The target was a DUF7674 family protein from Bacillales.

Target sequence: MIQKHEVIDLFLSACPSYKERWLHFVSETYDDSEEHLPYIDVSDFAQHVDELYQQQKLTEFPMIFEVLEMLHINGDDYVKELTTIGFLESLQVVKFQAQLNI

Starting minibinder sequence: NSNAVFAEFLGKLLMSLADRYAEEGNPKTAELIEELKEIAEIFEDMAENPEDYTQADMAEELEEAIEILREILAQ

The predicted pose of the binder on its target:
């Protein structure tokens, strides 16, 4: 089964445009000794996906959907919840936080 | 309209997940899956008619979808 530490690498494979944002996010969020918080990592990915959709940059979306489905099929119980429910909750936060900042 | 674009993505995602859960053939989740499809259809309507819905409407429907998914995963 796919474990929580493998999830971001799968998203990076499906969504190469996320790589630059991911590296910046990691440098601002963690130091070298910190353990990653998977729900926070998935939240940053969700923000990138929302930006791609708003810009109508949809070429990576088929692979993003396939990875979400694969993680749900082959992921452990934590990963199934993280990549389905955690991803969706992150989209909800991104949508409302963007409204408040405007 | 960013709300319409967001609703379209959510509707497509929720419908795809509902179809995947339905393929498992678990009778304990069948009603939950139909409820999830109903929410996916509401997002589809939001995408087509964004002026009929508010941000609060989207947040409420998404919260319901998340709870349904939690129940499906608990089975």
């Amino acid at each position: 089964m796919i474990q929580k530490h493998e999830v971001i690498d799968l998203f990076l494979s499906a969504c190469p445009s996320y790589k630059e944002r991911w590296l910046h996010f990691v440098s601002e969020t963690y130091d070298d000794s910190e353990e990653h918080l998977p729900y926070i990592d998935v939240s940053d990915f969700a923000q990138h996906v929302d930006e791609l959709y708003q810009q109508q940059k949809l070429t990576e979306f088929p692979m993003i959907f396939e990875v979400l489905e694969m993680l749900h099929i082959n992921g452990d119980d934590y990963v199934k919840e993280l990549t389905t429910i955690g991803f969706l909750e992150s989209l909800q936060v991104v949508k409302f936080q963007a409204q408040l900042n405007i | 309209n960013s709300n319409a674009v967001f609703a379209e993505f959510l509707g497509k995602l929720l419908m795809s997940l509902a179809d995947r859960y339905a393929e498992e053939g678990n009778p304990k989740t069948a009603e939950l899956i139909e409820e999830l499809k109903e929410i996916a259809e509401i997002f589809e309507d939001m995408a087509e008619n964004p002026e009929d819905y508010t941000q609060a409407d989207m947040a409420e429907e998404l919260e319901e979808a998340i709870e349904i998914l939690r129940e499906i995963l608990a089975q």

All structures and effects on binding below are a prediction model's presumably reasonable guesses, not measurements.

The first mutant of the binder was Glu8Met/Phe9Ile. In the starting design, which served as the initial reference, Glu8 had no consistent partner and Phe9 lay against target Tyr53, Phe61, Phe65 and Phe87. The pair was predicted to be harmful and was dropped. The mutant could not be placed reliably on the target, so no contacts were available to explain the result.

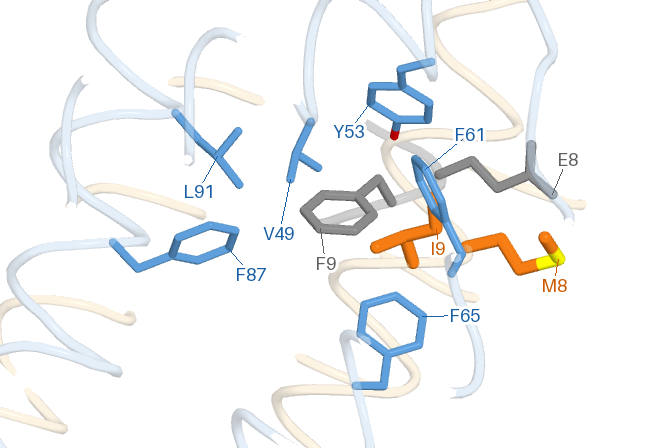
Glu8Met/Phe9Ile near target Tyr53, Phe61, Phe65 and Phe87, with old side chains in gray, new ones in orange and target residues in blue. Only one of the repeated predictions is pictured each time, with dashes for its possible hydrogen bonds; the text follows the consensus of the predictions, so the two can differ.

Leu13Met/Leu62Ile altered both contacting helices of the binder: Leu13 in helix 1 had touched target Phe65, and Leu62 in helix 3 had touched target Gln92. These substitutions were expected to reduce affinity, and the reference stood. Although both preserved hydrophobic character, the binding mode became uncertain, perhaps because side-chain shape mattered at one or both sites.

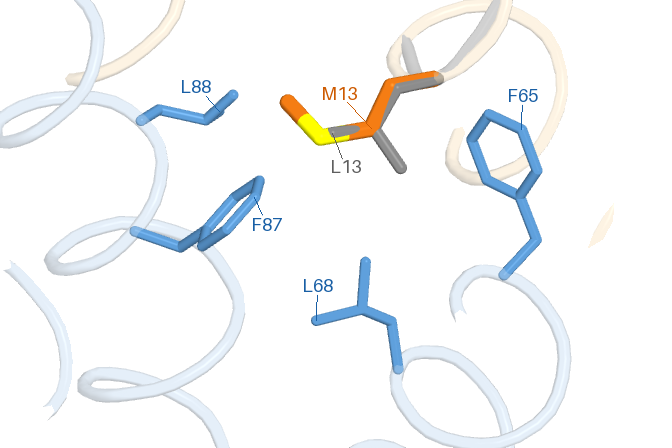
Leu13Met, overlaid on the reference pose, with target Phe65, Leu68, Phe87 and Leu88.

In Phe6Met/Phe9Glu/Ala56Glu, the binder gave up Phe6, which rested on target Leu91 and Lys95, Phe9 in the target's aromatic cluster, and Ala56, which made no lasting contact. The combination was predicted to be very helpful and became the reference. The binder shifted, with Met6 settling against target Tyr53, Phe61, Phe65 and Leu91, Glu9 along target Phe61 and Phe65, and Glu56 against target Gln99. Binder Ser2 and Leu10 also gained contacts. Flexible methionine may have taken over the aromatic cluster while glutamate covered its edge with its methylene groups, although no substitution was tested alone.

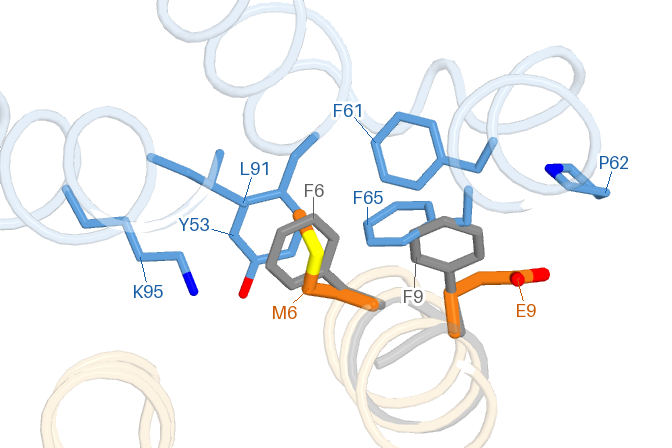
Phe6Met/Phe9Glu, with the binders superimposed, beside target Tyr53, Phe61, Phe65 and Leu91.

Glu9Phe/Glu63Arg restored the ring at binder position 9, where glutamate lay along target Phe61 and Phe65, and replaced Glu63, which only grazed target Gln92. A large reduction in affinity was expected, and neither change was kept. Phe9 contacted target Phe61, Ile64, Phe65, Leu68 and Phe87, but binder Met6 lost target Phe65 and Leu91, while Arg63 remained peripheral. The ring may have competed with methionine for the same hydrophobic surface.

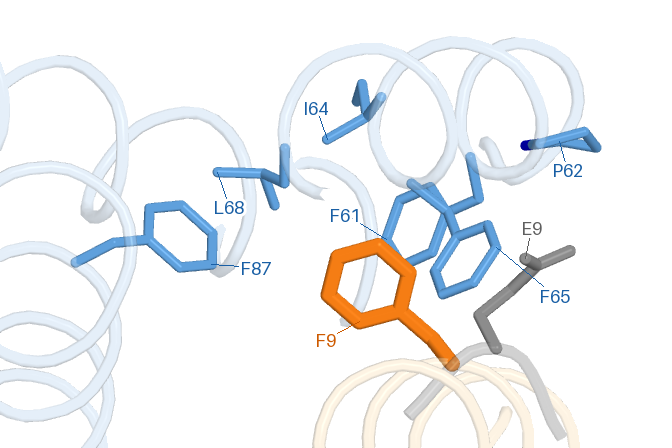
Glu9Phe among target Phe61, Ile64, Phe65, Leu68 and Phe87.

Next came Tyr21Gln/Leu62Phe. Binder Tyr21 had both leaned on and hydrogen-bonded to target His72, and Leu62 had met target Gln92. This mutant was predicted to be very harmful and was set aside. Gln21 kept the hydrogen bond without the packing, and Phe62 reached target Leu88, Leu91 and Gln92 as binder Met6 lost its contact with that Leu91. Either removal of the tyrosine ring or crowding by phenylalanine could have been responsible.

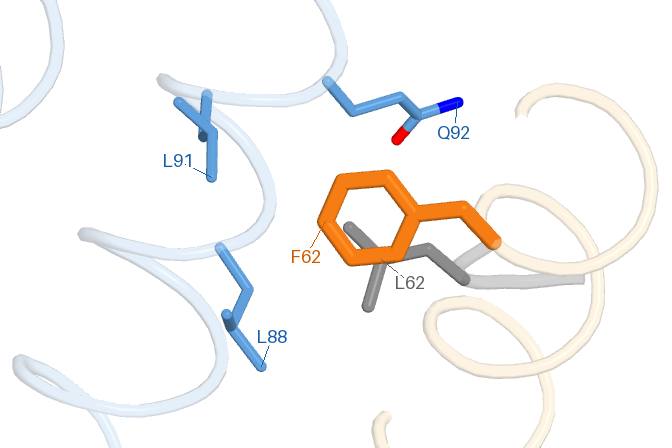
Leu62Phe beside target Leu88, Leu91 and Gln92.

Arg20Gln/Ala59Val/Arg70Ile changed binder residues that touched target Ile73, Phe96 and Ile85, respectively, with Arg70 also forming a salt bridge to target Glu89. It was expected to reduce affinity, so the reference was retained. The new side chains kept those packing partners and Val59 added target Lys95, but the salt bridge disappeared. A branched residue may have fitted poorly in the space of Ala59, though the contacts did not single out a cause.

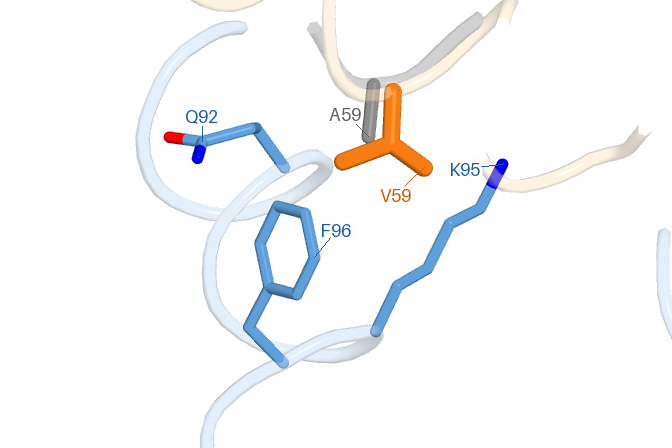
Ala59Val next to target Gln92, Lys95 and Phe96.

The single substitution Met6Thr replaced the binder methionine nestled among target Tyr53, Phe61, Phe65 and Leu91. It was predicted to be strongly harmful and was not adopted. Thr6 reached only Tyr53 of that group, and binder Glu9 and Leu13 lost target Phe61 and Phe65, respectively. Despite some new contacts elsewhere, a short, polar, branched side chain apparently could not replace the long nonpolar reach of methionine.

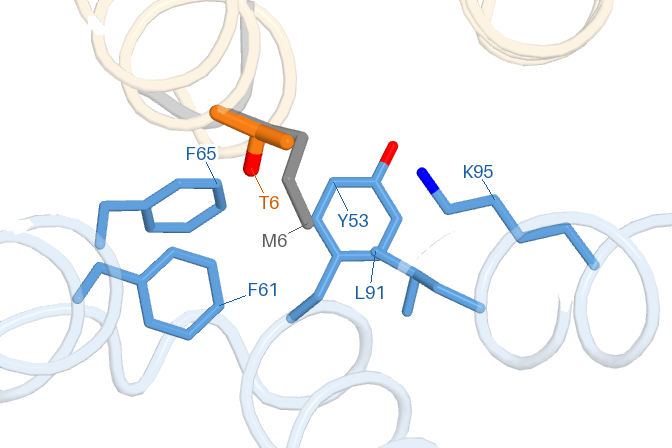
Met6Thr with target Tyr53, Phe61, Phe65 and Leu91.

Met6Phe/Glu9Phe/Gln55Glu returned both original rings to the binder positions facing target Phe61 and Phe65, and replaced Gln55, which touched target Tyr53 and hydrogen-bonded to target Gln54. Affinity was expected to be sharply reduced, leaving the reference unchanged. Glu55 formed a salt bridge with target Lys95 and a hydrogen bond with target Gln99. Phe9 occupied target Phe61, Ile64 and Phe65, while Phe6 lay on target Tyr53, Leu91 and Lys95. The new polar pairs probably could not offset a poorer fit in the aromatic cluster.

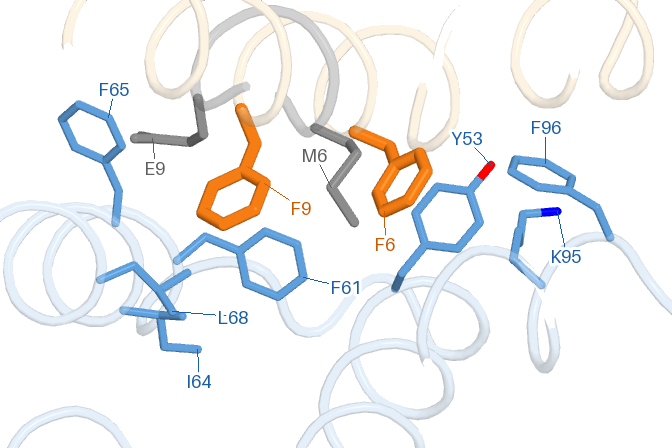
Met6Phe/Glu9Phe near target Tyr53, Phe61, Ile64, Phe65 and Lys95.

Arg20Tyr exchanged the binder arginine that rested on target Ile73. This change was predicted to be helpful and was carried into the new reference. Tyr20 kept the same partner, and further contacts appeared along helix 1, where binder Val5, Leu13 and Ser16 packed against target Phe61, Leu88 and Glu69, respectively. A rigid ring plausibly covered the nonpolar isoleucine better than a mobile charged chain and helped seat the helix.

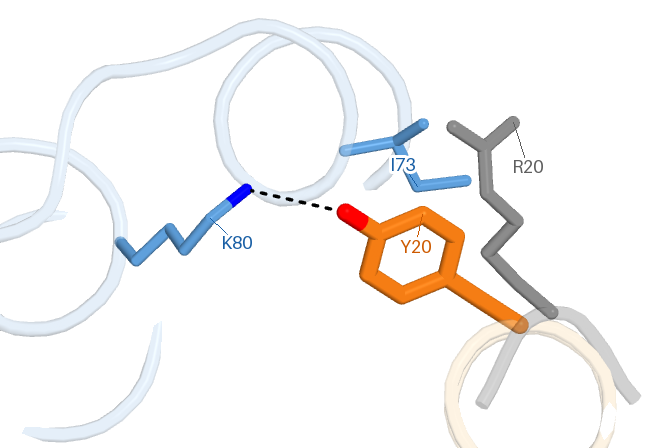
Arg20Tyr beside target Ile73 and Lys80.

Leu62Gln/Arg70His involved binder Leu62, now against target Leu88 and Gln92, and Arg70, which touched target Ile85 and paired with target Glu89. The mutant was predicted to be harmless but offered no gain, and was not kept. Gln62 stayed on target Gln92 and hydrogen-bonded to the backbone of target Leu88, while His70 retained only target Ile85. The salt bridge therefore seemed dispensable, unless the new hydrogen bond compensated for it.

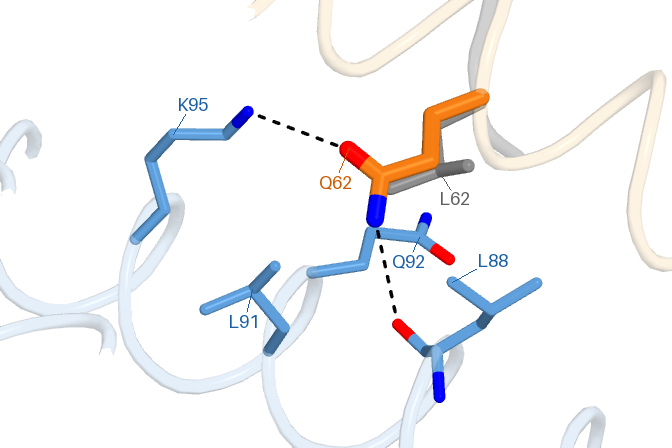
Leu62Gln with target Leu88, Leu91, Gln92 and Lys95.

In Leu17Thr/Leu73Gln, polar residues replaced binder Leu17, which contacted target His72, and Leu73, which contacted target His72, Lys80, Glu81 and Ile85. The pair was expected to reduce affinity greatly and was discarded. The binder moved to a different pose, with Thr17 hydrogen-bonded to target Tyr53 and Gln73 to the backbone of target Leu58. One or both leucines had presumably anchored this end of the binder near target His72.

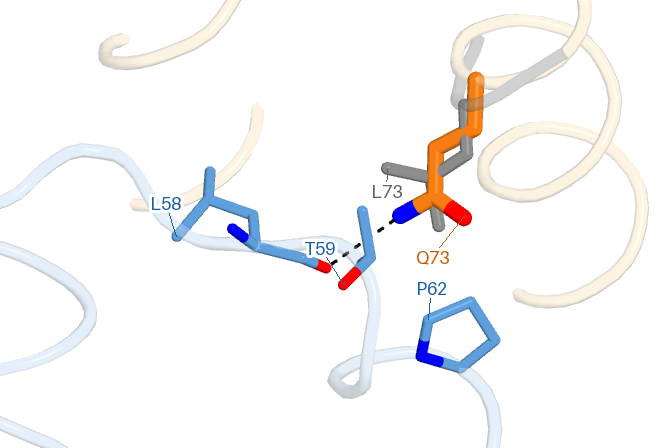
Leu73Gln, with the binders superimposed, near target Leu58, Thr59 and Pro62.

Ser2Asp/Met6Trp/Glu63Phe followed. Binder Ser2 had lain against target Tyr53, Gln56 and Leu58, Met6 had filled the aromatic cluster, and Glu63 had skimmed target Gln92. Together the substitutions were predicted to be harmful, and the reference stayed. Trp6 kept the partners of methionine and added target Val49 and Lys95, but Asp2 and Phe63 made only glancing contact, and binder Glu9, Leu13 and Gln55 each lost packing. The bulky indole may have gained its contacts at its neighbors' expense.

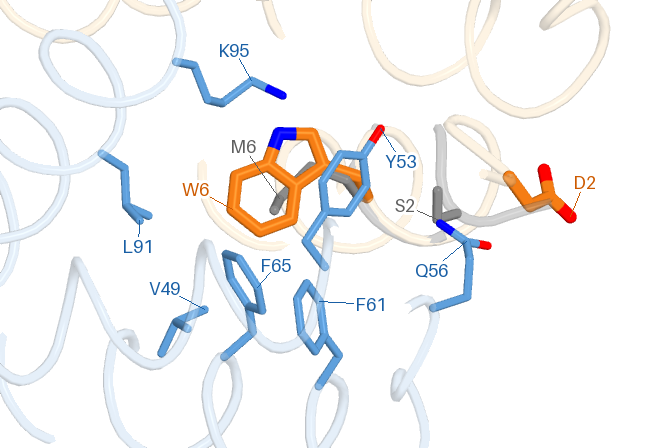
Ser2Asp/Met6Trp among target Val49, Tyr53, Gln56, Phe61, Phe65 and Leu91.

Glu9Tyr/Leu13Ile/Leu62Val affected the middle of the interface. Binder Glu9 had touched target Phe61 and Phe65, Leu13 had spanned target Phe65, Leu68, Glu69 and Leu88, and Leu62 had met target Leu88 and Gln92. Predicted to be very harmful, the mutant went no further. Tyr9 added target Pro62, but Ile13 kept only target Leu68 and Val62 only target Gln92. The β-branched residues probably lacked the reach of leucine, and tyrosine may have displaced binder Met6 and Leu10, which both lost target Phe65.

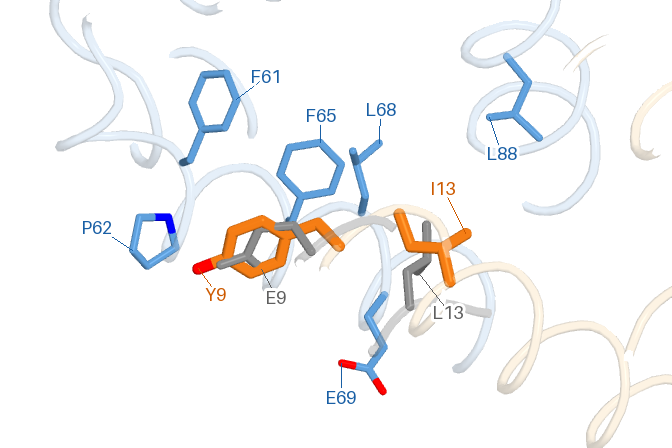
Glu9Tyr/Leu13Ile with target Phe61, Pro62, Phe65, Leu68 and Leu88.

Ser16Arg/Met58Ile replaced binder Ser16, which hydrogen-bonded to target Glu69, and Met58, which only brushed target Tyr53 and Lys95. This pair was expected to enhance affinity, and both substitutions entered the reference. Arg16 lay against target Glu69 and formed a salt bridge with it, whereas Ile58 remained marginal. The charge pair was the likelier source of the gain, although its effect was not isolated.

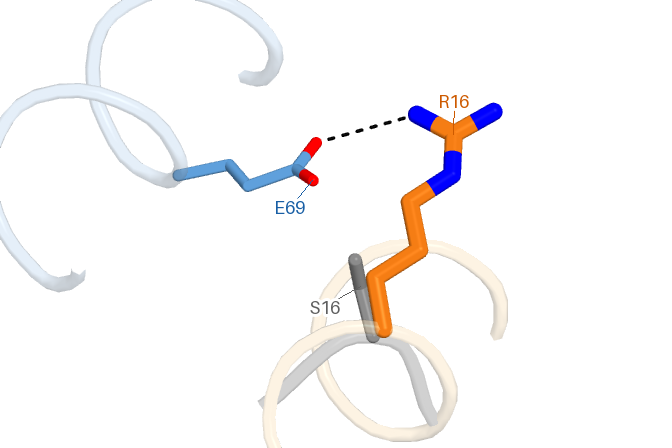
Ser16Arg opposite target Glu69.

Asn1Trp changed the binder's N-terminal residue, which had been in faint contact with target Leu58. The substitution was predicted to be highly harmful and was rejected. Trp1 found no stable partner, and binder Leu62 lost target Leu88. These small differences did not account for the size of the effect.

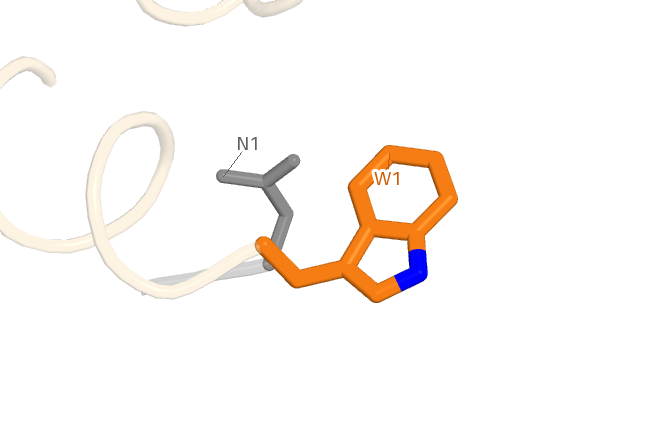
Asn1Trp in the binder, with no target residue near enough to be drawn.

Ala59Leu/Glu63Lys/Leu69Ile lay entirely in binder helix 3, at positions touching target Phe96, Gln92 and Thr84, respectively. Reduced affinity was expected, and the reference was kept. Leu59 spread over target Gln92, Lys95 and Phe96, Lys63 nearly lost target Gln92, and Ile69 stayed on target Thr84. As with valine earlier, extra bulk at binder position 59 may have been unfavorable, but the contacts gave no clear explanation.

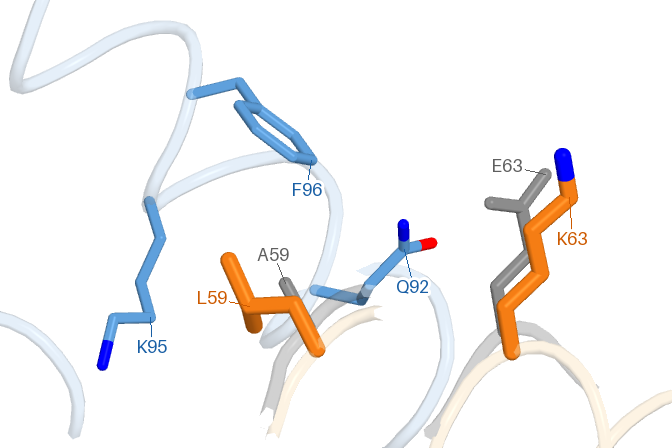
Ala59Leu/Glu63Lys beside target Gln92, Lys95 and Phe96.

Val5Ala/Glu63Arg shortened binder Val5, which sat on target Leu58 and Phe61, and reversed the charge of Glu63, which lay against target Gln92. Affinity was expected to remain about the same, and the reference was not replaced. Ala5 retained only target Leu58, and Arg63 still met target Gln92. Both positions appeared tolerant, which suggested that Phe9 had been the main liability in Glu9Phe/Glu63Arg.

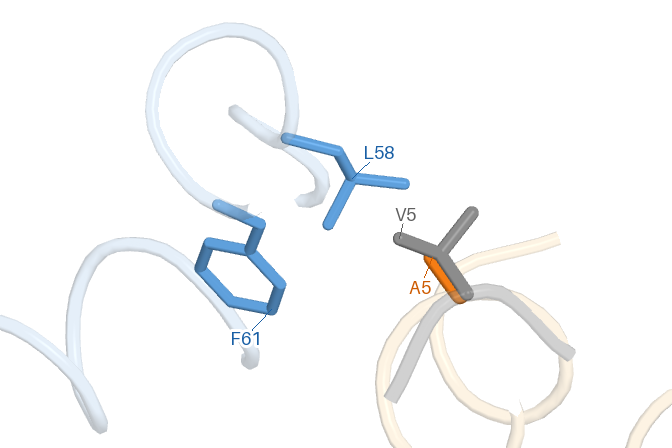
Val5Ala near target Leu58 and Phe61.

Ser2Trp/Leu13Trp/Leu73Trp placed tryptophans across the binding face. Binder Ser2 had contacted target Tyr53, Gln56 and Leu58, Leu13 the central patch around target Phe65 and Leu88, and Leu73 target His72 and Lys80. The set was predicted to be severely harmful and was abandoned. No dependable binding mode emerged, possibly because closely fitted sites could not accommodate such large rings.

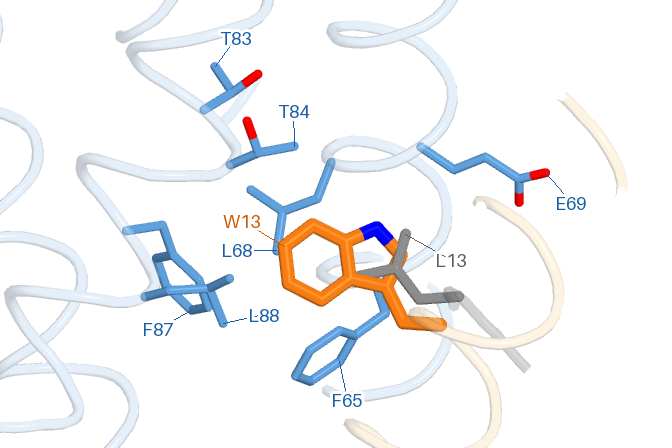
Leu13Trp with target Phe65, Leu68, Glu69, Phe87 and Leu88.

Leu10Val/Tyr21Ile replaced binder Leu10, which touched target Phe65, and Tyr21, which packed and hydrogen-bonded with target His72. It was expected to reduce affinity substantially and was not retained. The binder was repositioned, leaving Val10 scarcely in reach of target Phe65 and Leu88 and putting Ile21 on target Leu58. Loss of the histidine contact, shortening at position 10, or both may have released the earlier pose.

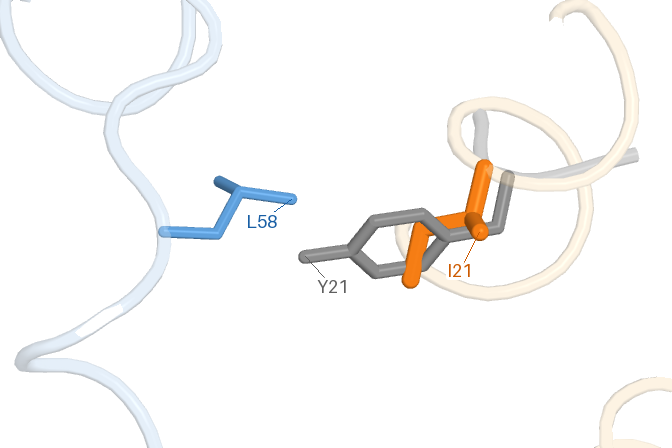
Tyr21Ile, with the binders superimposed, beside target Leu58.

The best design overall carried Phe6Met/Phe9Glu/Ser16Arg/Arg20Tyr/Ala56Glu/Met58Ile. Its interface was modelled with confidence, and its substitutions together were expected to enhance affinity greatly over the start.

Final sequence: NSNAVMAEELGKLLMRLADYYAEEGNPKTAELIEELKEIAEIFEDMAENPEDYTQEDIAEELEEAIEILREILAQ

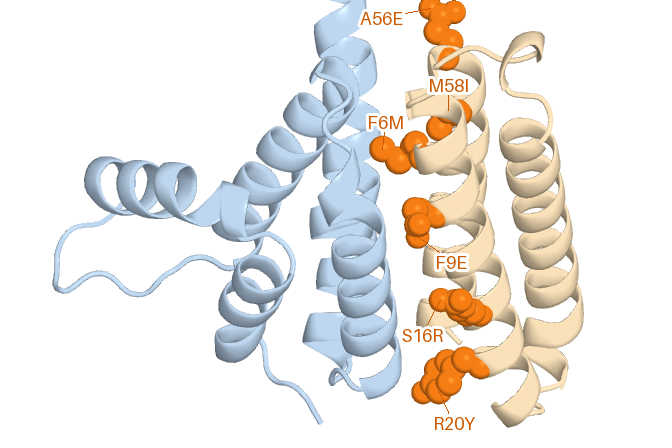
The whole final complex, with the target in pale blue, the binder in pale orange and side chains that differ from the start as orange spheres.

The predictions favored a binder whose helix 1 followed the target's hydrophobic surface with flexible nonpolar side chains. Binder position 6 did best with methionine, against target Tyr53, Phe61 and Leu91, accompanied by glutamate at position 9 and leucines at 10 and 13 around target Phe65. Farther along, the preferred residues were Arg16 to pair with target Glu69, Tyr20 to cover target Ile73, and Leu17 and Tyr21 to hold target His72. In helix 3, the favored design kept a small Ala59 against target Phe96, Leu62 and Ile66 against target Leu88, and Leu73 near target His72 and Lys80. Binder positions 5, 62, 63 and 70 tolerated some changes.

The predictions disfavored threonine at binder position 6 and tryptophan at position 1, each tested alone. With less certainty, because the substitutions came in combinations, they also disfavored aromatic rings at 6 and 9, larger residues at 2 and 59, removal of the ring at 21, and β-branched replacements for the interface leucines. Extra contacts made by a bulkier residue were generally not favored when other binder residues lost theirs.